Student: How does the starting minibinder sit on its target, the anaerobic ribonucleoside-triphosphate reductase activating protein from the Terrabacteria group?

The target is: MGEQIRITVHGDTDFVDKSSLAQTDPAKVKKRRERKSKRVRAPKNPRPQEWLAKDLSQGYIADYKPFNFVDGEGVRCSLYVSGCLFACPGCYNKVAQQFKYGHPYSKELEDQIVADIGQSFCQGLTLLGGEPFLNTQVCLSLIDRLRKEYGSSKDIWSWTGYTWDELQKESADKLEMLSKIDILVDGRFLEPLKDLTLQFRGSSNQRIIDVQASLKAGKVVLWKNLVR

The starting design is: GRLIITLIVWVDKAEVKDREELEREMRRKLRKGLRPVRRIVRMFLVKNGHSARDLSDPADFNAQIKKYEVEVKEDEEGVEVKVTVEVEVN

The predicted pose of the binder on its target:
């Protein structure tokens, strides 16, 4: 094997040069400008401990995506939980905001996820969908199984609409969940701050936080593999 | 349009001391190789009419993947992991 890592691309590779209608002018001056919305929409901002998983969660799962590569580093198994109250304007997955969307979390599904994550090529678990921190019973059940089976050899990523500072003031179940994950993508999606160049984030207010380093340091420590 | 991407990573058993290190190296190389793969797929989808806003949602991004396969082949010299990603836009 000459290359240790090799990527081969086949098929329609003309996507980088479909502008064969070479213009009389370069496209530099005729940029189509998107009209900005004049109305500022904002997600809901809960008071500390206002939203509790024990009151809200129905234990429903919007989707399960084994062995994907788009929602975290490496090959991941992603559990999309159901239920979210942030109501972010422009939320990508509006149906997953409903706490009874999809199917109930089952022992059979948990066993499947644990087995899938055990594959040698799988790096870990991603929790997202609605709001994982409003589904702590489901998330902690799975997290605890993974830590028992694999220790720290498989990582755990979670998205959240909360910020790090907000989570520090949250209920015991949320703090327990936070203490047991490796990477937190925090912050609400804010459409005016949308940035397509960001790693694993939709808007520039969101951060990729190394949770264990942050807990040890007593302050936010960003993920060391962050390029943007 | 149609795009097929194959990522192959190789871990030489002579360069690691045990199975645990072999698997860590396998995952490390997959992390490194999947970064450009993810970027290439995203660029293809945007150029073929998908909204970059919609592709910022992992669920929407995943829905565009027609086929995703992982194959592991191992012999006495090493382990090969082959990831095949197929994306099709009508």
């Amino acid at each position: 094997m000459g290359e240790q890592i090799r990527i081969t691309v086949h098929g329609d590779t003309d996507f980088v040069d479909k502008s064969s209608l070479a213009q009389t002018d370069p496209a530099k001056v005729k940029k189509r400008r998107e009209r900005k919305s004049k109305r500022v929409r904002a997600p809901k901002n809960p008071r500390p401990q206002e939203w509790l998983a024990k009151d809200l969660s129905q234990g429903y799962i919007a989707d399960y995506k084994p062995f994907n590569f788009v929602d975290g580093e490496g090959v991941r198994c992603s559990l999309y939980v159901s239920g979210c109250l942030f109501a972010c304007p422009g939320c990508y997955n509006k149906v997953a905001q409903q706490f009874k969307y999809g199917h109930p979390y089952s022992k059979e599904l948990e066993d499947q996820i644990v087995a899938d994550i055990g594959q040698s090529f799988c790096q870990g678990l991603t929790l997202l969908g609605g709001e994982p921190f409003l589904n702590t019973q489901v998330c902690l059940s799975l997290i605890d199984r993974l830590r028992k089976e694999y220790g720290s050899s498989k990582d755990i990523w979670s998205w959240t609409g909360y910020t790090w500072d907000e989570l520090q003031k949250e209920s015991a179940d949320k703090l327990e969940m936070l203490s047991k994950i490796d990477i937190l993508v925090d912050g609400r999606f804010l459409e005016p701050l949308k940035d397509l160049t960001l790693q694993f984030r939709g808007s520039s207010n969101q951060r990729i936080i190394d949770v264990q380093a942050s807990l040890k340091a007593g302050k936010v420590v960003l993920w060391k593999n962050l390029v943007r | 349009g149609r795009l097929i991407i194959t990522l192959i990573v190789w871990v030489d058993k002579a360069e690691v001391k045990d199975r645990e290190e072999l698997e860590r190296e396998m995952r490390r190389k997959l992390r490194k190789g999947l970064r450009p793969v993810r970027r290439i797929v995203r660029m293809f989808l945007v150029k073929n009419g998908h909204s970059a806003r919609d592709l910022s949602d992992p669920a929407d991004f995943n829905a565009q993947i027609k086929k995703y396969e992982v194959e592991v082949k191992e012999d006495e010299e090493g382990v090969e992991v082959k990831v095949t990603v197929e994306v099709e836009v009508n």

Tutor: All structures and binding effects here are inferred by computation, not observed. The binder's first strand pairs through backbone hydrogen bonds with the target stretch from Gln4 to Asp12. Its first helix lies across target Phe121, Phe69 and Phe15, while its second and third helices reach target Leu196, Tyr92 and Tyr80. Each candidate is built on, and compared with, the incumbent, the best design so far.

Student: Binder Lys47 rests on target Phe15, Ser56 grazes the target, and Asn62 hydrogen-bonds to target Tyr80. Hypothetically, would Lys47 to Leu, Ser56 to Phe and Asn62 to Phe make binding worse or better?

Tutor: Neither; predicted binding is about the same, so the incumbent stays. Phe56 gains packing against target Phe189 and Gly202, but Leu47 has no lasting contact and Phe62 loses the hydrogen bond. Gains and losses may cancel.

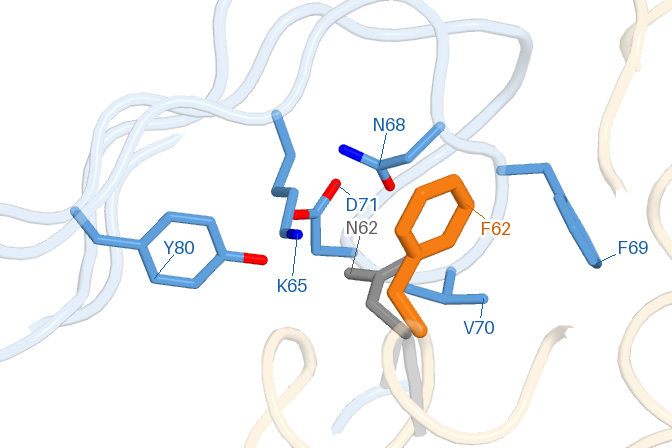
Binder Asn62 (gray) to Phe (orange), with target Lys65, Asn68, Val70 and Tyr80 in blue. Each close-up shows one of several predicted models, with close polar atoms joined by dashes; a bond that most other predictions lack is treated as absent in the text.

Student: Binder Leu30, in the first helix, touches target Phe121. In the model, does Leu30 to Ile tighten or loosen the complex?

Tutor: Neither; the modelled complex is about as tight, and Leu30 stays. Isoleucine meets the same ring, suggesting that a similarly sized hydrocarbon does the same job.

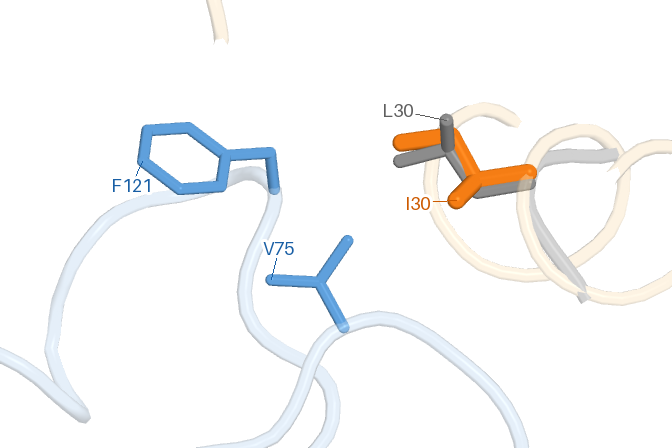
Binder Leu30 to Ile, with target Val75 and Phe121.

Student: Binder Leu3 touches target Val9 and Phe15, while binder Met26 and Leu30 share target Phe121. Assess whether Leu3 to Phe, Met26 to Tyr and Leu30 to Met damage binding.

Tutor: They do; predicted binding suffers badly. The candidate has no reliable placement. The added rings may crowd the interface, but no single mutation can be blamed.

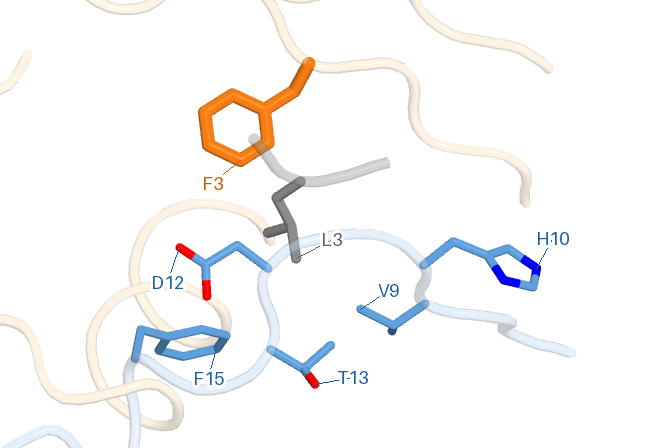
Binder Leu3 to Phe, overlaid on the incumbent's pose near target Val9 and Phe15.

Student: Binder Met26 lies against target Ser120 and Phe121. Would you expect Met26 to Arg alone to help engagement?

Tutor: No, it should hinder engagement severely. No dependable pose emerges. Neighbouring binder Arg27 already sits near target Lys154, so more positive charge may be unwelcome here.

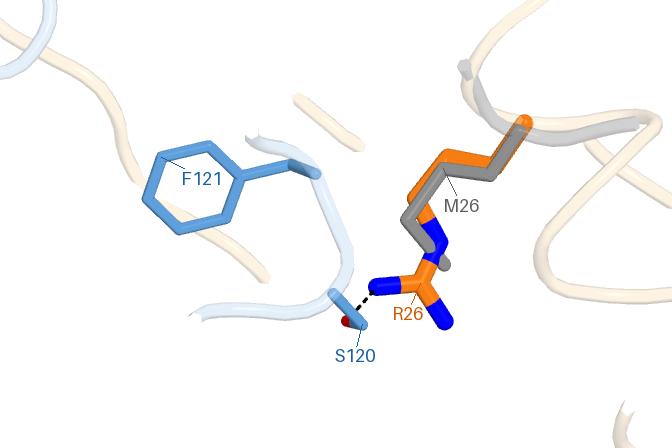
Binder Met26 to Arg, with target Ser120 and Phe121.

Student: Binder Met26 and Leu30 touch target Phe121, whereas binder Asp60 has no regular partner. Hypothetically, would Met26 to Lys, Leu30 to Phe and Asp60 to Tyr make binding worse or better?

Tutor: Far worse, by prediction, with the binder's position uncertain. Another positive residue at 26 echoes the arginine result, though the three effects cannot be separated here.

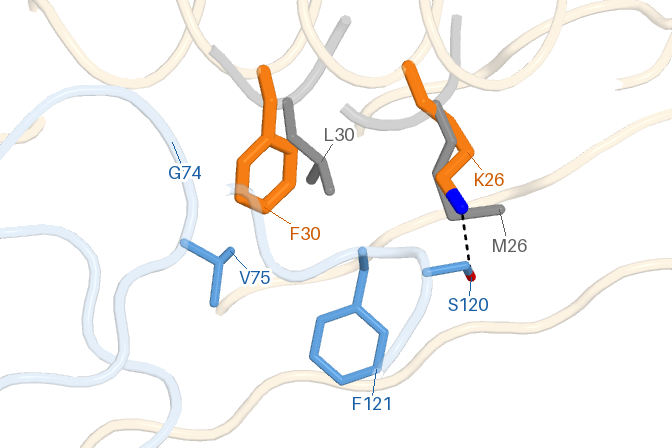
Binder Met26 to Lys and Leu30 to Phe, with target Val75, Ser120 and Phe121.

Student: Binder Leu34, in the first helix, nestles against target Phe69, Gly74 and Val75. Does Leu34 to Trp tighten or loosen the modelled complex?

Tutor: It greatly loosens the modelled complex, leaving no convincing arrangement. Tryptophan's double ring is probably too large for the space leucine fills.

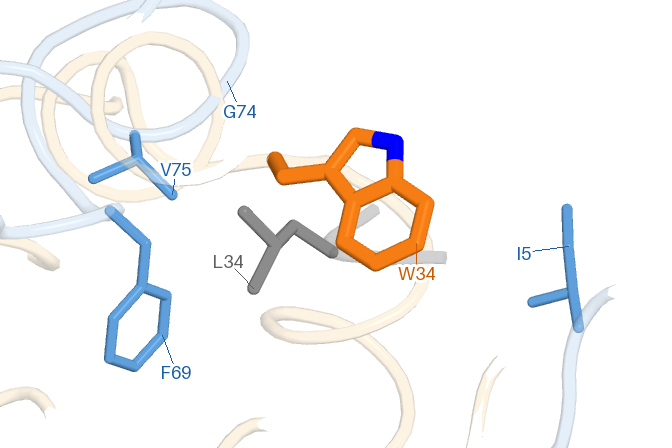
Binder Leu34 to Trp, overlaid on the incumbent's pose near target Phe69, Gly74 and Val75.

Student: Binder Leu7, Glu23 and Ile40 touch target Ile7, Ser120 and Phe15, respectively. Assess whether Leu7 to Phe, Glu23 to Arg and Ile40 to Val damage binding.

Tutor: They do; computed binding suffers. Without a trustworthy pose, contacts cannot explain why. Altered hydrophobic fit and added positive charge near target Ser120 are both possibilities.

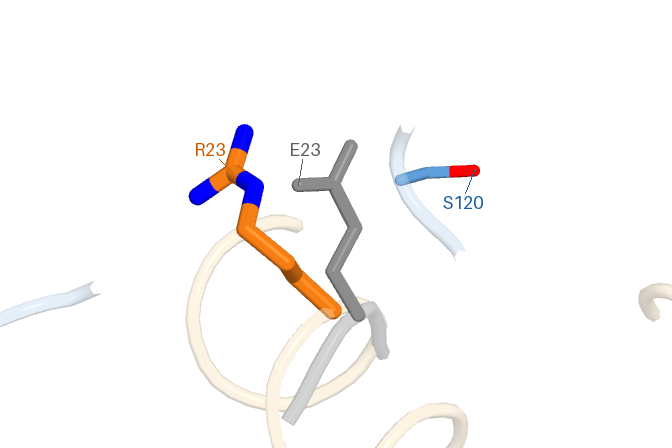
Binder Glu23 to Arg, overlaid on the incumbent's pose beside target Ser120.

Student: Binder Lys32 meets target Ile5, binder Leu34 meets target Phe69, and binder Val70 meets target Phe121. Would you expect Lys32 to Tyr, Leu34 to Trp and Val70 to Leu to help?

Tutor: No, the prediction is much poorer engagement, with no settled placement. Trp34 could account for that alone, so this says little about its companions.

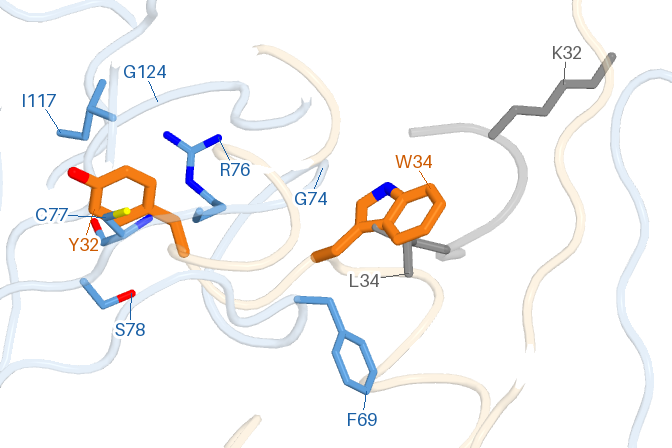
Binder Leu34 to Trp and Lys32 to Tyr, overlaid on the incumbent's pose with target Phe69, Gly74 and Arg76.

Student: Hypothetically, would binder Leu34 to Pro, at that same patch around target Phe69, make binding worse or better?

Tutor: Far worse in the model, which finds no reliable fit. Proline lacks the backbone hydrogen a helix needs and has less reach than leucine, so it may disturb both helix and packing.

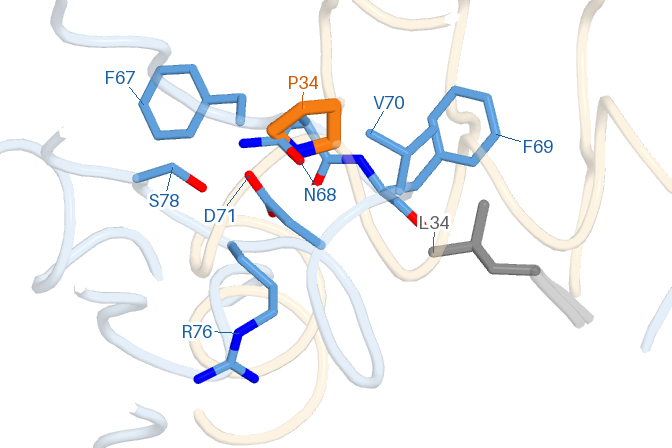
Binder Leu34 to Pro, overlaid on the incumbent's pose near target Phe67, Asn68 and Phe69.

Student: Binder Asp60, in the third helix, makes no consistent target contact. Does Asp60 to Tyr alone tighten or loosen the modelled complex?

Tutor: It tightens the modelled complex greatly, and this candidate becomes the incumbent. Tyr60 lies against target Tyr92. Elsewhere, binder Arg38 gains a salt bridge to target Glu73, and binder Arg53 reaches target Phe189 and the Gly90 backbone. The aromatic contact plausibly anchors this end of the binder. Its earlier companions, Lys26 and Phe30, apparently masked the benefit.

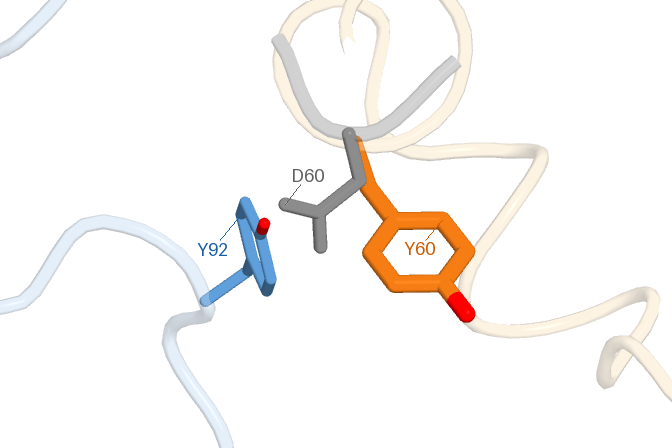
Binder Asp60 to Tyr, with target Tyr92.

Student: Besides that salt bridge, binder Arg38 hydrogen-bonds to the backbone of target Phe69. Binder Ser56 now bonds to the backbone of target Arg201, and binder Met26 still touches target Phe121. Assess whether Met26 to Tyr, Arg38 to Thr and Ser56 to Asn damage binding.

Tutor: They do; predicted binding suffers greatly, and the pose becomes uncertain. Threonine is short and uncharged, so it could not keep the salt bridge, but the other mutations may also contribute.

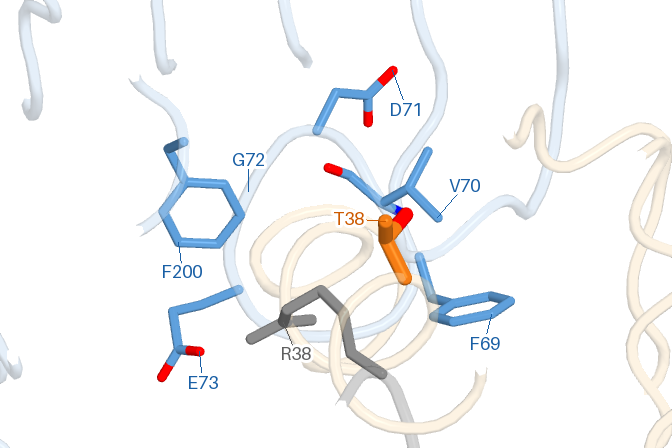
Binder Arg38 to Thr, overlaid on the incumbent's pose near target Phe69, Glu73 and Phe200.

Student: Binder Val9, in the first strand, sits against target Ile5. Would you expect Val9 to Gln to help engagement?

Tutor: No, it is expected to hinder engagement sharply. Glutamine only brushes target Gln4 and Ile5. Binder Trp10 and Lys29 lose their hydrogen bonds to target Gln4, and binder Leu7 leaves target Ile7. Replacing a hydrophobic, strand-favoring residue with a flexible polar one probably frays the pairing.

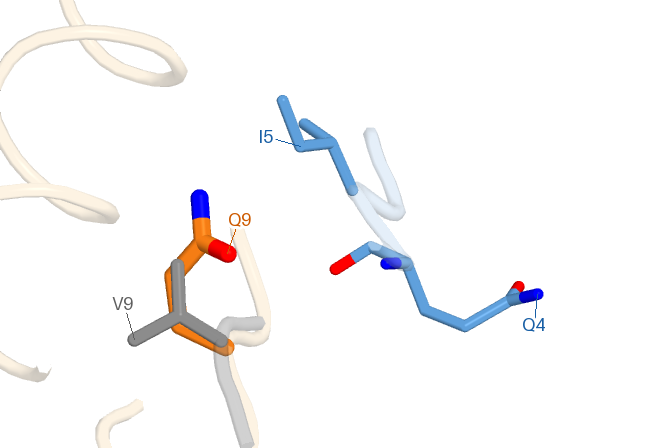
Binder Val9 to Gln, with target Gln4 and Ile5.

Student: Binder Met26 touches target Ser120 and Phe121, binder Ala52 touches target Leu196, and binder Tyr68, in the second strand, covers target Phe67, Asn68 and Phe69. Hypothetically, would Met26 to Glu, Ala52 to Leu and Tyr68 to Phe make binding worse or better?

Tutor: Better, by prediction, and all three join Tyr60 in the incumbent. Glu26 gives up target Phe121 but hydrogen-bonds to target Ser120, Leu52 stays against target Leu196, and Phe68 adds target Val75. An acid may suit position 26 where bases seem not to, and a ring without a hydroxyl may suit the hydrophobic patch. None can take the credit alone.

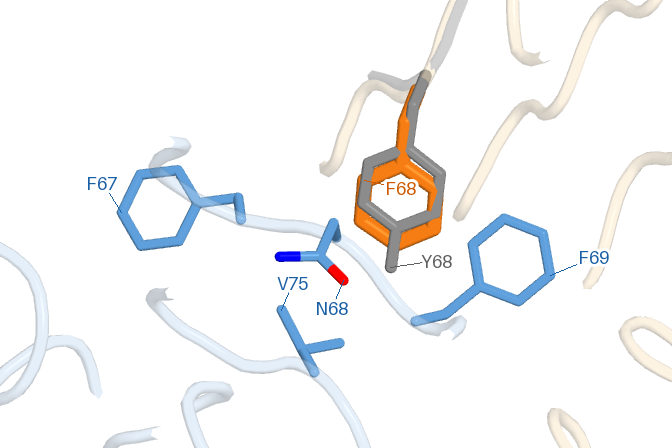
Binder Tyr68 to Phe, with target Phe67, Asn68, Phe69 and Val75.

Student: Binder Arg27 hydrogen-bonds to the backbone of target Ser120 and touches target Phe121 and Cys122, but lies near the like-charged target Lys154. Does Arg27 to Phe tighten or loosen the modelled complex?

Tutor: It loosens the modelled complex greatly. The ring contacts target Phe121, Cys122 and Gln123 but cannot make the hydrogen bond. Target Ser120 also loses its contact with binder Glu23 and its bond to binder Glu26. That polar network seems to outweigh any relief from repulsion.

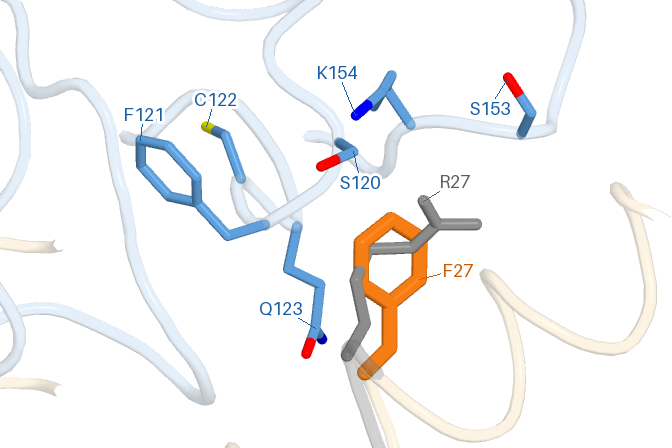
Binder Arg27 to Phe, with target Ser120, Phe121, Gln123 and Lys154.

Student: Binder Arg42 bonds to the backbone of target Leu196, a residue binder Leu52 also touches, and binder Phe61 rests on target Val70. Assess whether Arg42 to Met, Leu52 to Ala and Phe61 to Met damage binding.

Tutor: They don't; predicted binding is roughly stable, and the incumbent stays. Met42 only skims target Leu196, while Ala52 and Met61 keep the old partners. Binder Arg38 swaps backbone partners and loses its salt bridge, suggesting that the bridge itself is dispensable here.

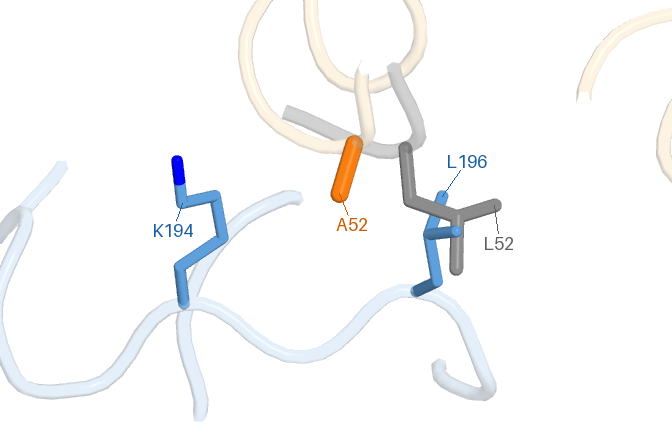
Binder Leu52 to Ala, with target Lys194 and Leu196.

Student: Which design comes out best overall?

Tutor: The one carrying Met26 to Glu, Ala52 to Leu, Asp60 to Tyr and Tyr68 to Phe. It is predicted to bind far better than the start, with a confidently modelled interface.

Its sequence is: GRLIITLIVWVDKAEVKDREELEREERRKLRKGLRPVRRIVRMFLVKNGHSLRDLSDPAYFNAQIKKFEVEVKEDEEGVEVKVTVEVEVN

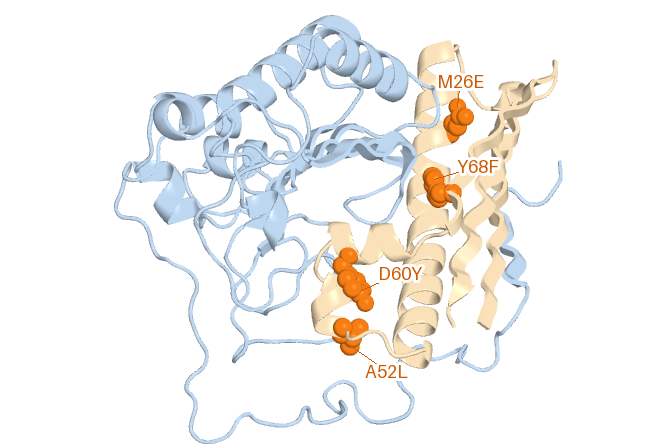
The final complex, with the target pale blue, the binder pale orange and side chains that differ from the start as orange spheres.

Student: What does this target want from a binder?

Tutor: The predictions favor a strand paired along target Gln4 to Asp12, with a compact hydrophobic residue such as valine at binder position 9. Along the first helix, they favor leucine or isoleucine at 30 against target Phe121, leucine at 34 against target Phe69, and a hydrogen-bonding arginine at 27. The clearest gain is tyrosine at binder position 60, against target Tyr92.

Binder Glu26, Leu52 and Phe68 are favored as a group, and keeping Arg38 looks prudent, though it never changes alone. Binder positions 42, 52 and 61 appear more forgiving. The predictions argue against positive charge at 26, phenylalanine at 27, glutamine at 9, and either a bulky ring or a helix-breaking proline at 34.